Scientist: The target is large ribosomal subunit protein eL27 from Pyrobotrys stellatus: MVKFLKSGKVVVVLSGRFAGKKAVIVRNFDDGTSSRPYGHALVVGLQKEPRKVTKRQSQKKQAKKSTLKTFIKTVNYNHLMPTRYTLDVDFKGVAAEAQENPTKKVEARKECKKLLEEKFKTGKNRWFFTKLRF

The starting nanobody, numbered sequentially along its chain, is: EVQLLESGGGEVQPGGSLRLSCAASGFPISDYWMSWYRQAPGKQREWVSTIDDEGSTYYAESVKGRFTISRDNAKNTLYLQMSSLRAEDTAVYYCATIIDDDDDDEDAVQELYWGQGTLVTVKP

The two are predicted to dock like this:
Amino acid sequence: MVKFLKSGKVVVVLSGRFAGKKAVIVRNFDDGTSSRPYGHALVVGLQKEPRKVTKRQSQKKQAKKSTLKTFIKTVNYNHLMPTRYTLDVDFKGVAAEAQENPTKKVEARKECKKLLEEKFKTGKNRWFFTKLRF
Amino acid sequence: EVQLLESGGGEVQPGGSLRLSCAASGFPISDYWMSWYRQAPGKQREWVSTIDDEGSTYYAESVKGRFTISRDNAKNTLYLQMSSLRAEDTAVYYCATIIDDDDDDEDAVQELYWGQGTLVTVKP
């Protein structure tokens, strides 16, 4: 259903090298595009989840454990598992760069990493940042 | 403890119908998003349909209008009613869900469960 796979929806990727990883839809293409004539989405996901952080830990240890690794991928809707969760992060500038210029993908991944690390440090959206046993 | 057991697969003529069942144990299906997936020979597993915890249903474009997902909470069983079957619907069909067992504080556990699958063959 097109309206349930929209920007901000948290999904699990089911195929490719990121199978089993959680991601958030940044932009959806419900009617496809000329190069991809099927429903698909640009997703930003967690390749490596951050570790649990507690207030007892030093600031250095908290910063180290708060790091994560991201990926950006275009995925056919049929290879996603939808979840009931959403993540409210604005990736629009990052998504545009990733689509139009492959050499900018590294910069886009770094920006996505920064945005998601900031979100993780708020303590919100724990479900998204928890490792899924696949 | 958590188990998903699919049944109801078989051979069918083009245009025919089948009803698949997924008997769940170890958790109440009414509390979770439940999904059907399928995997054709030589292809990757693909999403077919989802029913959420409020009873809303969602379908892949390729099956919309032909397949109906439903559940019976008293029997803890998920269903997929398939009609107007085509050769391209031939696949092993799986039910799946993600289950959380975190009670607020310690280590959250999230796990994706799959059944063993049931084969649907639509004759050429």

Colleague: Every structure and binding outcome here is a computed prediction, and none is measured in an assay.

Scientist: True or false: with I99V+D101S+A108P, the binder no longer binds as well as the starting design.

Colleague: False; it is predicted to bind slightly better and becomes the running best. In CDR3, P108 rests against target R126, which alanine only grazes. Positions 99 and 101 make no lasting contact before or after. Proline may steady the loop, but its effect is not isolated.

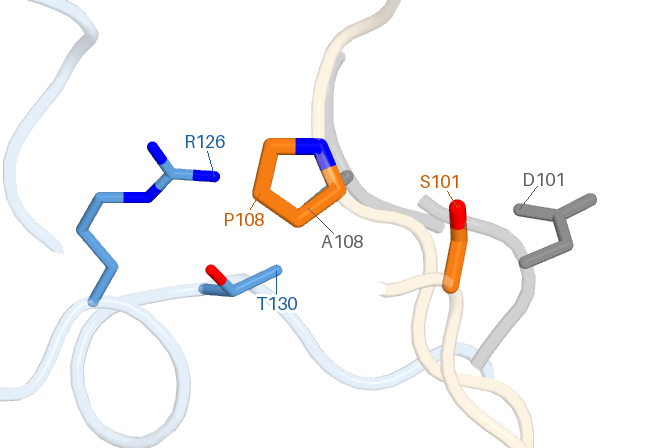
A108P and D101S are shown with target R126 and T130, with old side chains gray, new ones orange and target residues blue. Throughout, dashed lines are the polar contacts of just the one model drawn; the description keeps to bonds found in a majority of the models.

Scientist: Is binding lost with T50V?

Colleague: No, predicted binding is preserved, and the running best stays. This CDR2 side chain trades contact with target P82 for F4. Valine is about the size of threonine, and the hydroxyl appears dispensable.

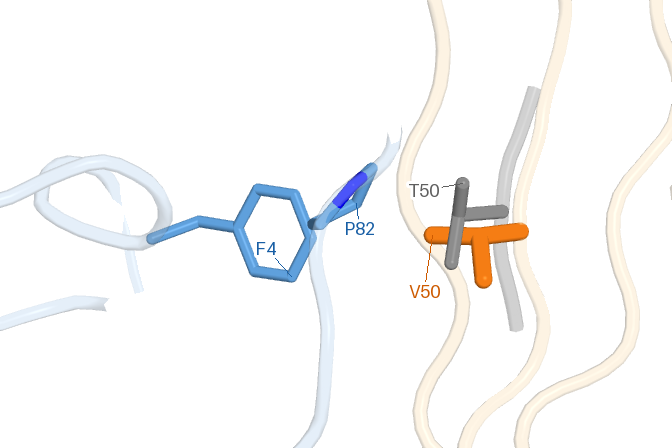
T50V is shown with target F4 and P82.

Scientist: Does Q110L leave binding intact?

Colleague: Yes, and it improves predicted binding, so it is carried forward. In CDR3, glutamine hydrogen-bonds to target K22 and the backbone of W127. Leucine gives up those bonds to lie against target Y85 and W127, keeping the backbone hydrogen bond with R133. Those aromatic rings seem to suit leucine's nonpolar side chain.

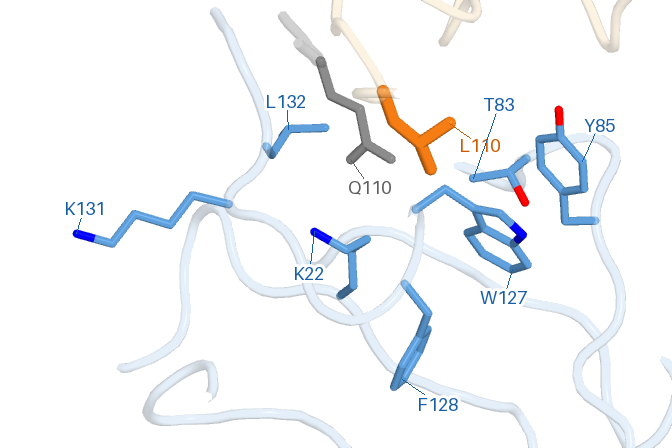
Q110L is shown with target K22, Y85, W127 and L132.

Scientist: True or false: with W33Y+D107Y+V109E, the binder falls short of the running best.

Colleague: True, it is predicted to bind less well. In CDR1, Y33 hydrogen-bonds to target K9 but loses tryptophan's contact with F4. In CDR3, Y107 replaces a salt bridge to target R126 with packing against K52, F120, R126 and T130, while E109 adds a salt bridge to target R133. These mixed gains and losses identify no single cause.

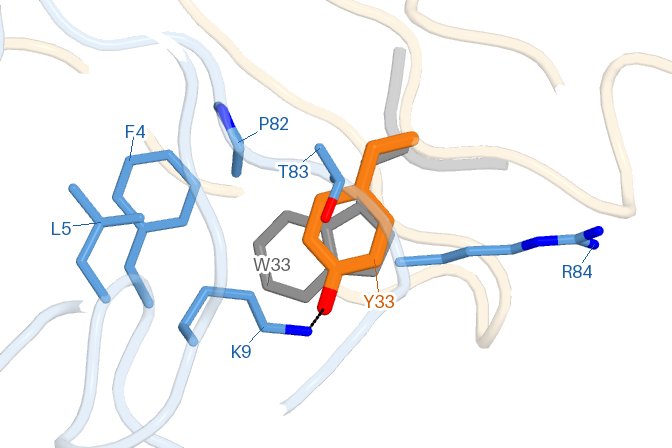
W33Y is shown with target F4, K9, P82 and R84.

Scientist: Is binding lost with Y32Q+E106Y?

Colleague: No, it is modelled as about the same, and neither change is kept. In CDR1, Q32 retains little of tyrosine's contact with target R84, though binder D53 regains a salt bridge there. In CDR3, Y106 only brushes target R133, where glutamate has no steady partner.

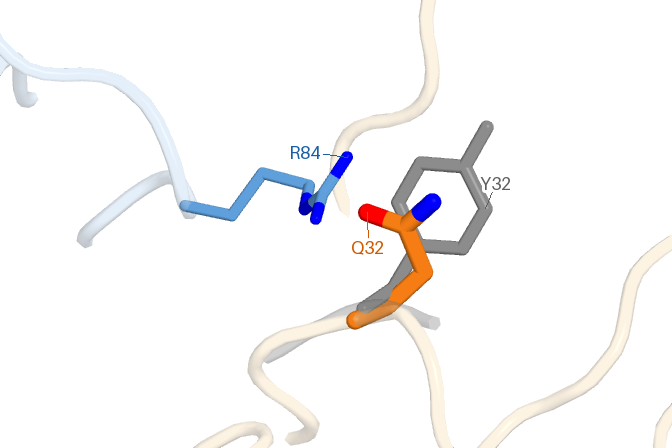
Y32Q is shown with target R84.

Scientist: Does S56D+S101G+L110P leave binding intact?

Colleague: No, it severely impairs predicted binding. P110 touches target W127 and L132 and retains a backbone bond with R133, but loses leucine's contact with Y85. Neither D56 in CDR2 nor G101 in CDR3 has a steady partner. Proline's constrained backbone may fit poorly, or glycine may loosen the loop; the variant cannot separate these possibilities.

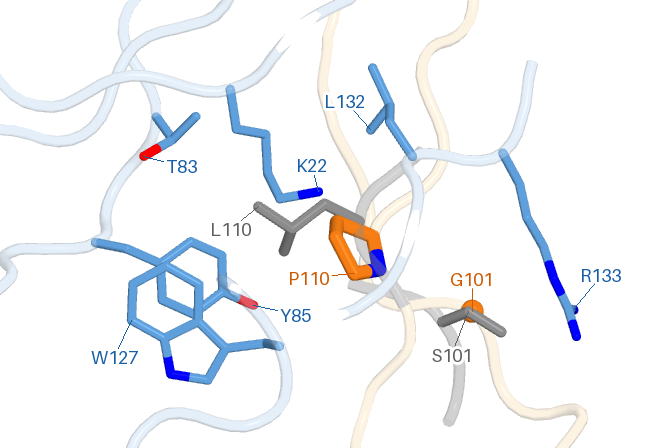
L110P and S101G are shown with target Y85, W127, L132 and R133.

Scientist: True or false: with D100Y+D107F, the binder no longer matches the running best.

Colleague: False; it is predicted to bind slightly better, and both CDR3 changes are kept. The aspartates form salt bridges with target R84 and R126. In their place, Y100 lies against target Y85 and W127, and F107 against target K52. Aromatic packing may repay the lost charge pairs, especially as binder D53 now pairs with target R84.

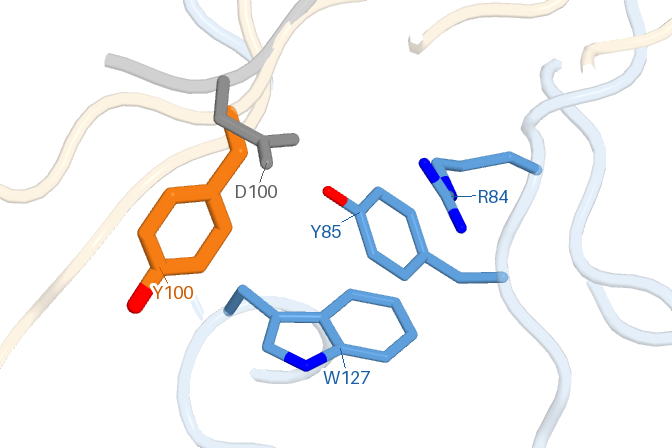
D100Y is shown with target R84, Y85 and W127.

Scientist: Is binding lost with W33Y alone?

Colleague: No, it is preserved in the prediction, and the running best keeps tryptophan. Tyrosine still covers target K9, P82, T83 and R84, and its hydrogen bond to K9 may offset the lost contact with F4. That suggests W33Y alone does not explain the earlier decline with W33Y+D107Y+V109E.

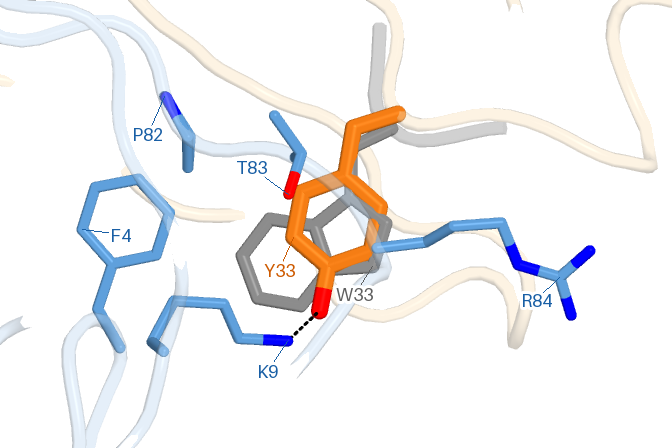
W33Y is shown with target F4, K9, P82, T83 and R84.

Scientist: Does W33Y+E106W+L112V leave binding intact?

Colleague: No, computed binding falls sharply. In CDR3, W106 exchanges a backbone hydrogen bond to target R126 for packing against K52 and R126. V112 keeps leucine's target partners M81, L132 and R133 and adds F134, but binder A96 and I98 lose touch with target M81 and V12, respectively. Since W33Y alone is tolerated, suspicion falls on the other changes or the combination. Shorter, branched valine might disturb the neighbouring packing.

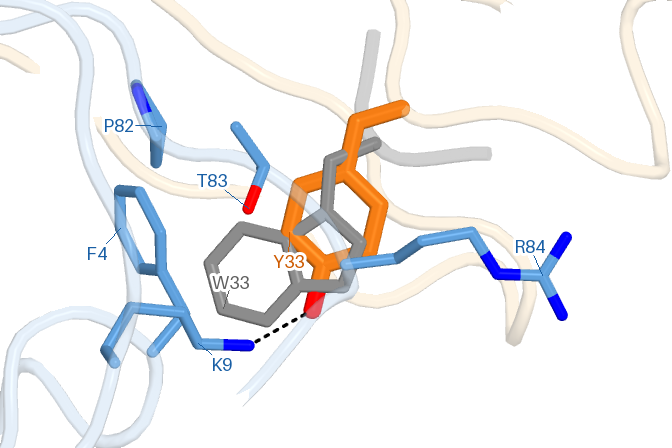
W33Y is shown with target K9, P82, T83 and R84.

Scientist: True or false: with T50W, the binder binds less well than the running best.

Colleague: False; it is expected to bind just as well, and threonine stays. Threonine here touches target F4, while tryptophan also reaches L5, Y77 and P82. However, binder W33 loses target F4 and K9, so the larger ring may simply redistribute the packing.

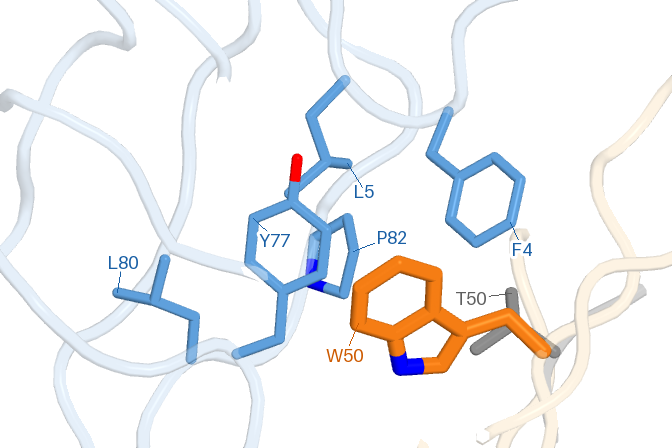
T50W is shown with target F4, L5, Y77 and P82.

Scientist: Is binding lost with E106D?

Colleague: No, predicted binding holds level, and the change is not kept. The shorter acid retains the backbone hydrogen bond to target R126 and forms a salt bridge with K52. Binder D104 and F107 lose their contacts with that lysine, which looks like an even exchange.

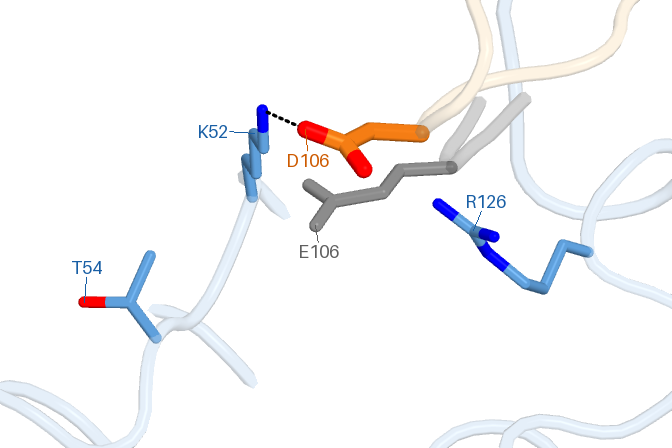
E106D is shown with target K52, T54 and R126.

Scientist: Does P108F+L112M leave binding intact?

Colleague: Yes, it is essentially untouched in the prediction, and the running best stands. F108 meets target Y85 and W127, giving up proline's contacts with R126 and T130, while binder Y100 loses target W127. Flexible M112 keeps leucine's partners and adds target V12, L14 and F134. The wider nonpolar contact brings no net gain in this pairing.

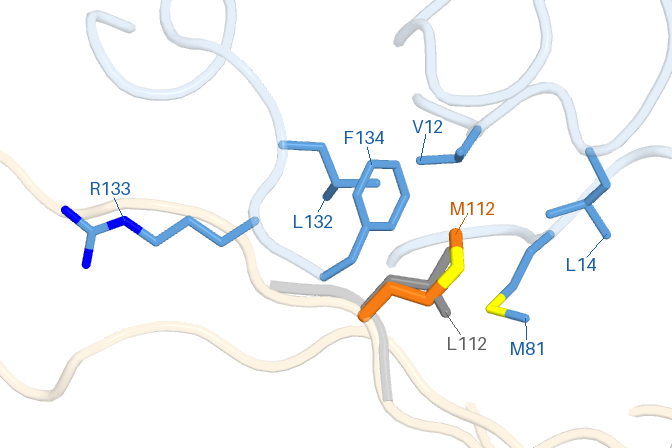
L112M is shown with target V12, L14, M81, L132 and F134.

Scientist: True or false: with W33Y+F107D+E111G, the binder no longer binds as well as the running best.

Colleague: True, it is predicted to bind far less well. Y33 again trades target F4 for a hydrogen bond to K9, and D107 replaces packing against target K52 with a salt bridge. In CDR3, G111 loses glutamate's packing and salt bridge with target R133. That loss, with glycine's added flexibility, is a plausible but unisolated cause.

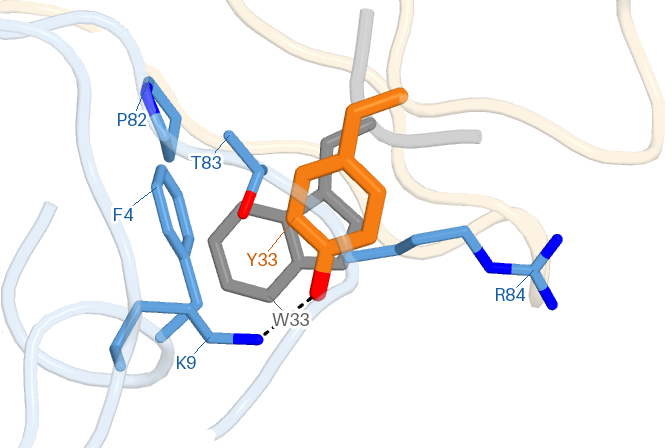
W33Y is shown with target F4, K9, T83 and R84.

Scientist: Is binding lost with W33E+S35L+D104W?

Colleague: Yes, predicted binding declines steeply, and the binder cannot be placed reliably, so the new contacts are unknown. In the running best, W33 spans target F4, K9 and P82 through R84, S35 in CDR1 skims target P82, and D104 in CDR3 pairs with target K52. Replacing a broad ring with an acid could be costly, as could crowding at 35 or losing the charge at 104.

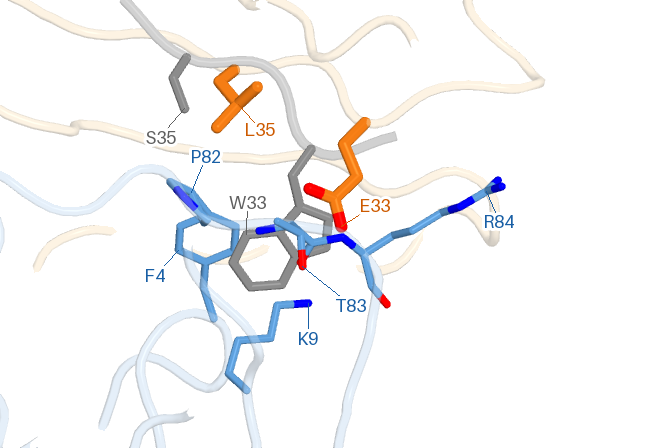
W33E and S35L are shown with target F4, K9, P82 and R84.

Scientist: Does F107D+P108A leave binding intact?

Colleague: Yes, modelled binding is about the same, and the running best is unchanged. Both changes restore starting residues. D107 forms a salt bridge with target K52 in place of ring packing, while A108 loses most of proline's contact with target R126, W127 and T130. Phenylalanine and proline thus seem dispensable here, at least when replaced together.

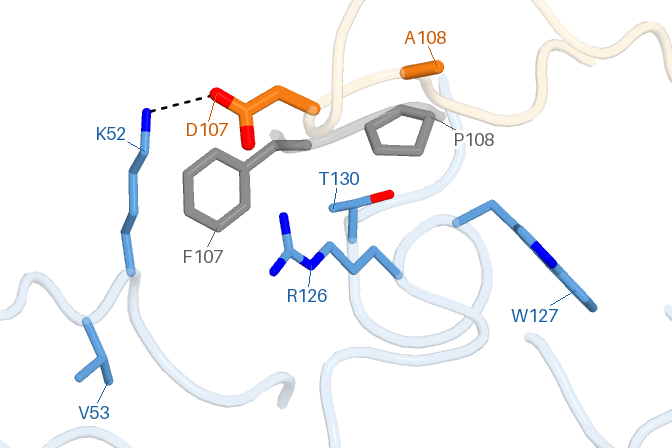
P108A and F107D are shown with target K52, R126, W127 and T130.

Scientist: True or false: with Y58I, the binder falls behind the running best.

Colleague: True, it is predicted to bind slightly less well. Both side chains at this CDR2 position touch target F4. Binder D52 and E54 gain salt bridges to target K3, while binder W33, Q44 and E46 lose contacts with target K9, H79 and N78, respectively. A flat ring may seat the binder better than branched isoleucine.

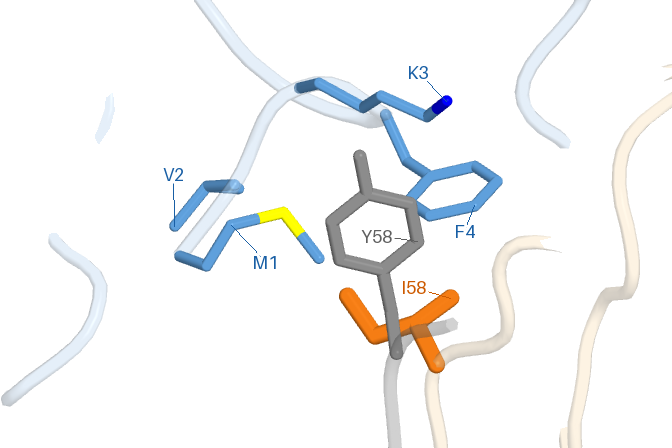
Y58I is shown with target M1, V2, K3 and F4.

Scientist: Is binding lost with Y100W+D105W+E111D?

Colleague: Yes, it declines greatly in the prediction. W100 keeps target Y85 but shifts from W127 to R84. W105, also in CDR3, hardly reaches the target, much like the aspartate it replaces. D111 still touches target R133 but loses the salt bridge, perhaps because it is shorter. That echoes the variant containing E111G, though neither isolates position 111.

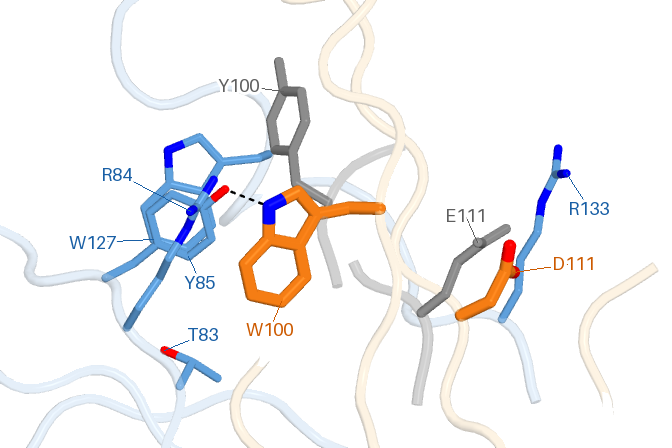
Y100W and E111D are shown with target R84, Y85, W127 and R133.

Scientist: Which design is best overall?

Colleague: The one carrying I99V+D100Y+D101S+D107F+A108P+Q110L. It is predicted to bind far better than the start, with a confidently modelled interface. Its sequence is: EVQLLESGGGEVQPGGSLRLSCAASGFPISDYWMSWYRQAPGKQREWVSTIDDEGSTYYAESVKGRFTISRDNAKNTLYLQMSSLRAEDTAVYYCATIVYSDDDDEFPVLELYWGQGTLVTVKP

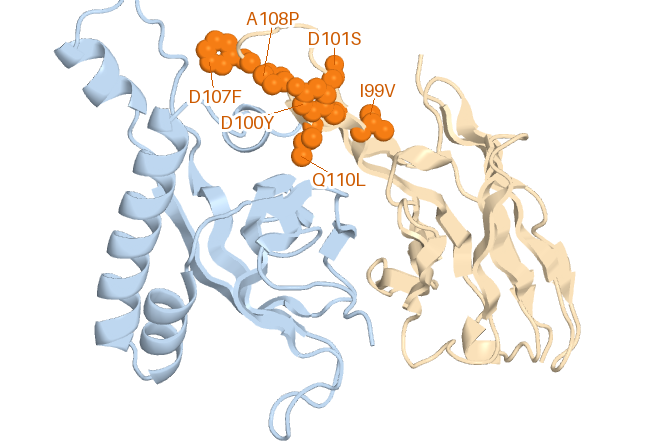
The whole final complex is shown with the target pale blue, the binder pale orange and side chains that differ from the start as orange spheres.

Scientist: What does this target want from a binder?

Colleague: The predictions favor nonpolar packing against target Y85 and W127. Leucine at binder position 110 is the clearest case, while tyrosine at 100 joins it as part of a slightly beneficial pair. Binder L110 and L112 also form backbone hydrogen bonds with target R133, and glutamate at 111 appears to have the right length for a salt bridge to it.

Elsewhere, they favor an aromatic residue at binder 33, either tryptophan or tyrosine, over target P82 through R84, and mildly prefer tyrosine to isoleucine at binder 58. Framework Y37 and W114 cover target L14 and M81, and framework W47 meets target F4, Y77 and N78, though no variant tests them. Binder positions 50 and 106 through 108 tolerate some variety, and extra contacts there need not improve predicted binding.

The predictions argue against proline at binder 110, glycine or aspartate at 111, valine at 112 and glutamate at 33. Each of those cautions is an inference, because each comes from a variant carrying other changes too.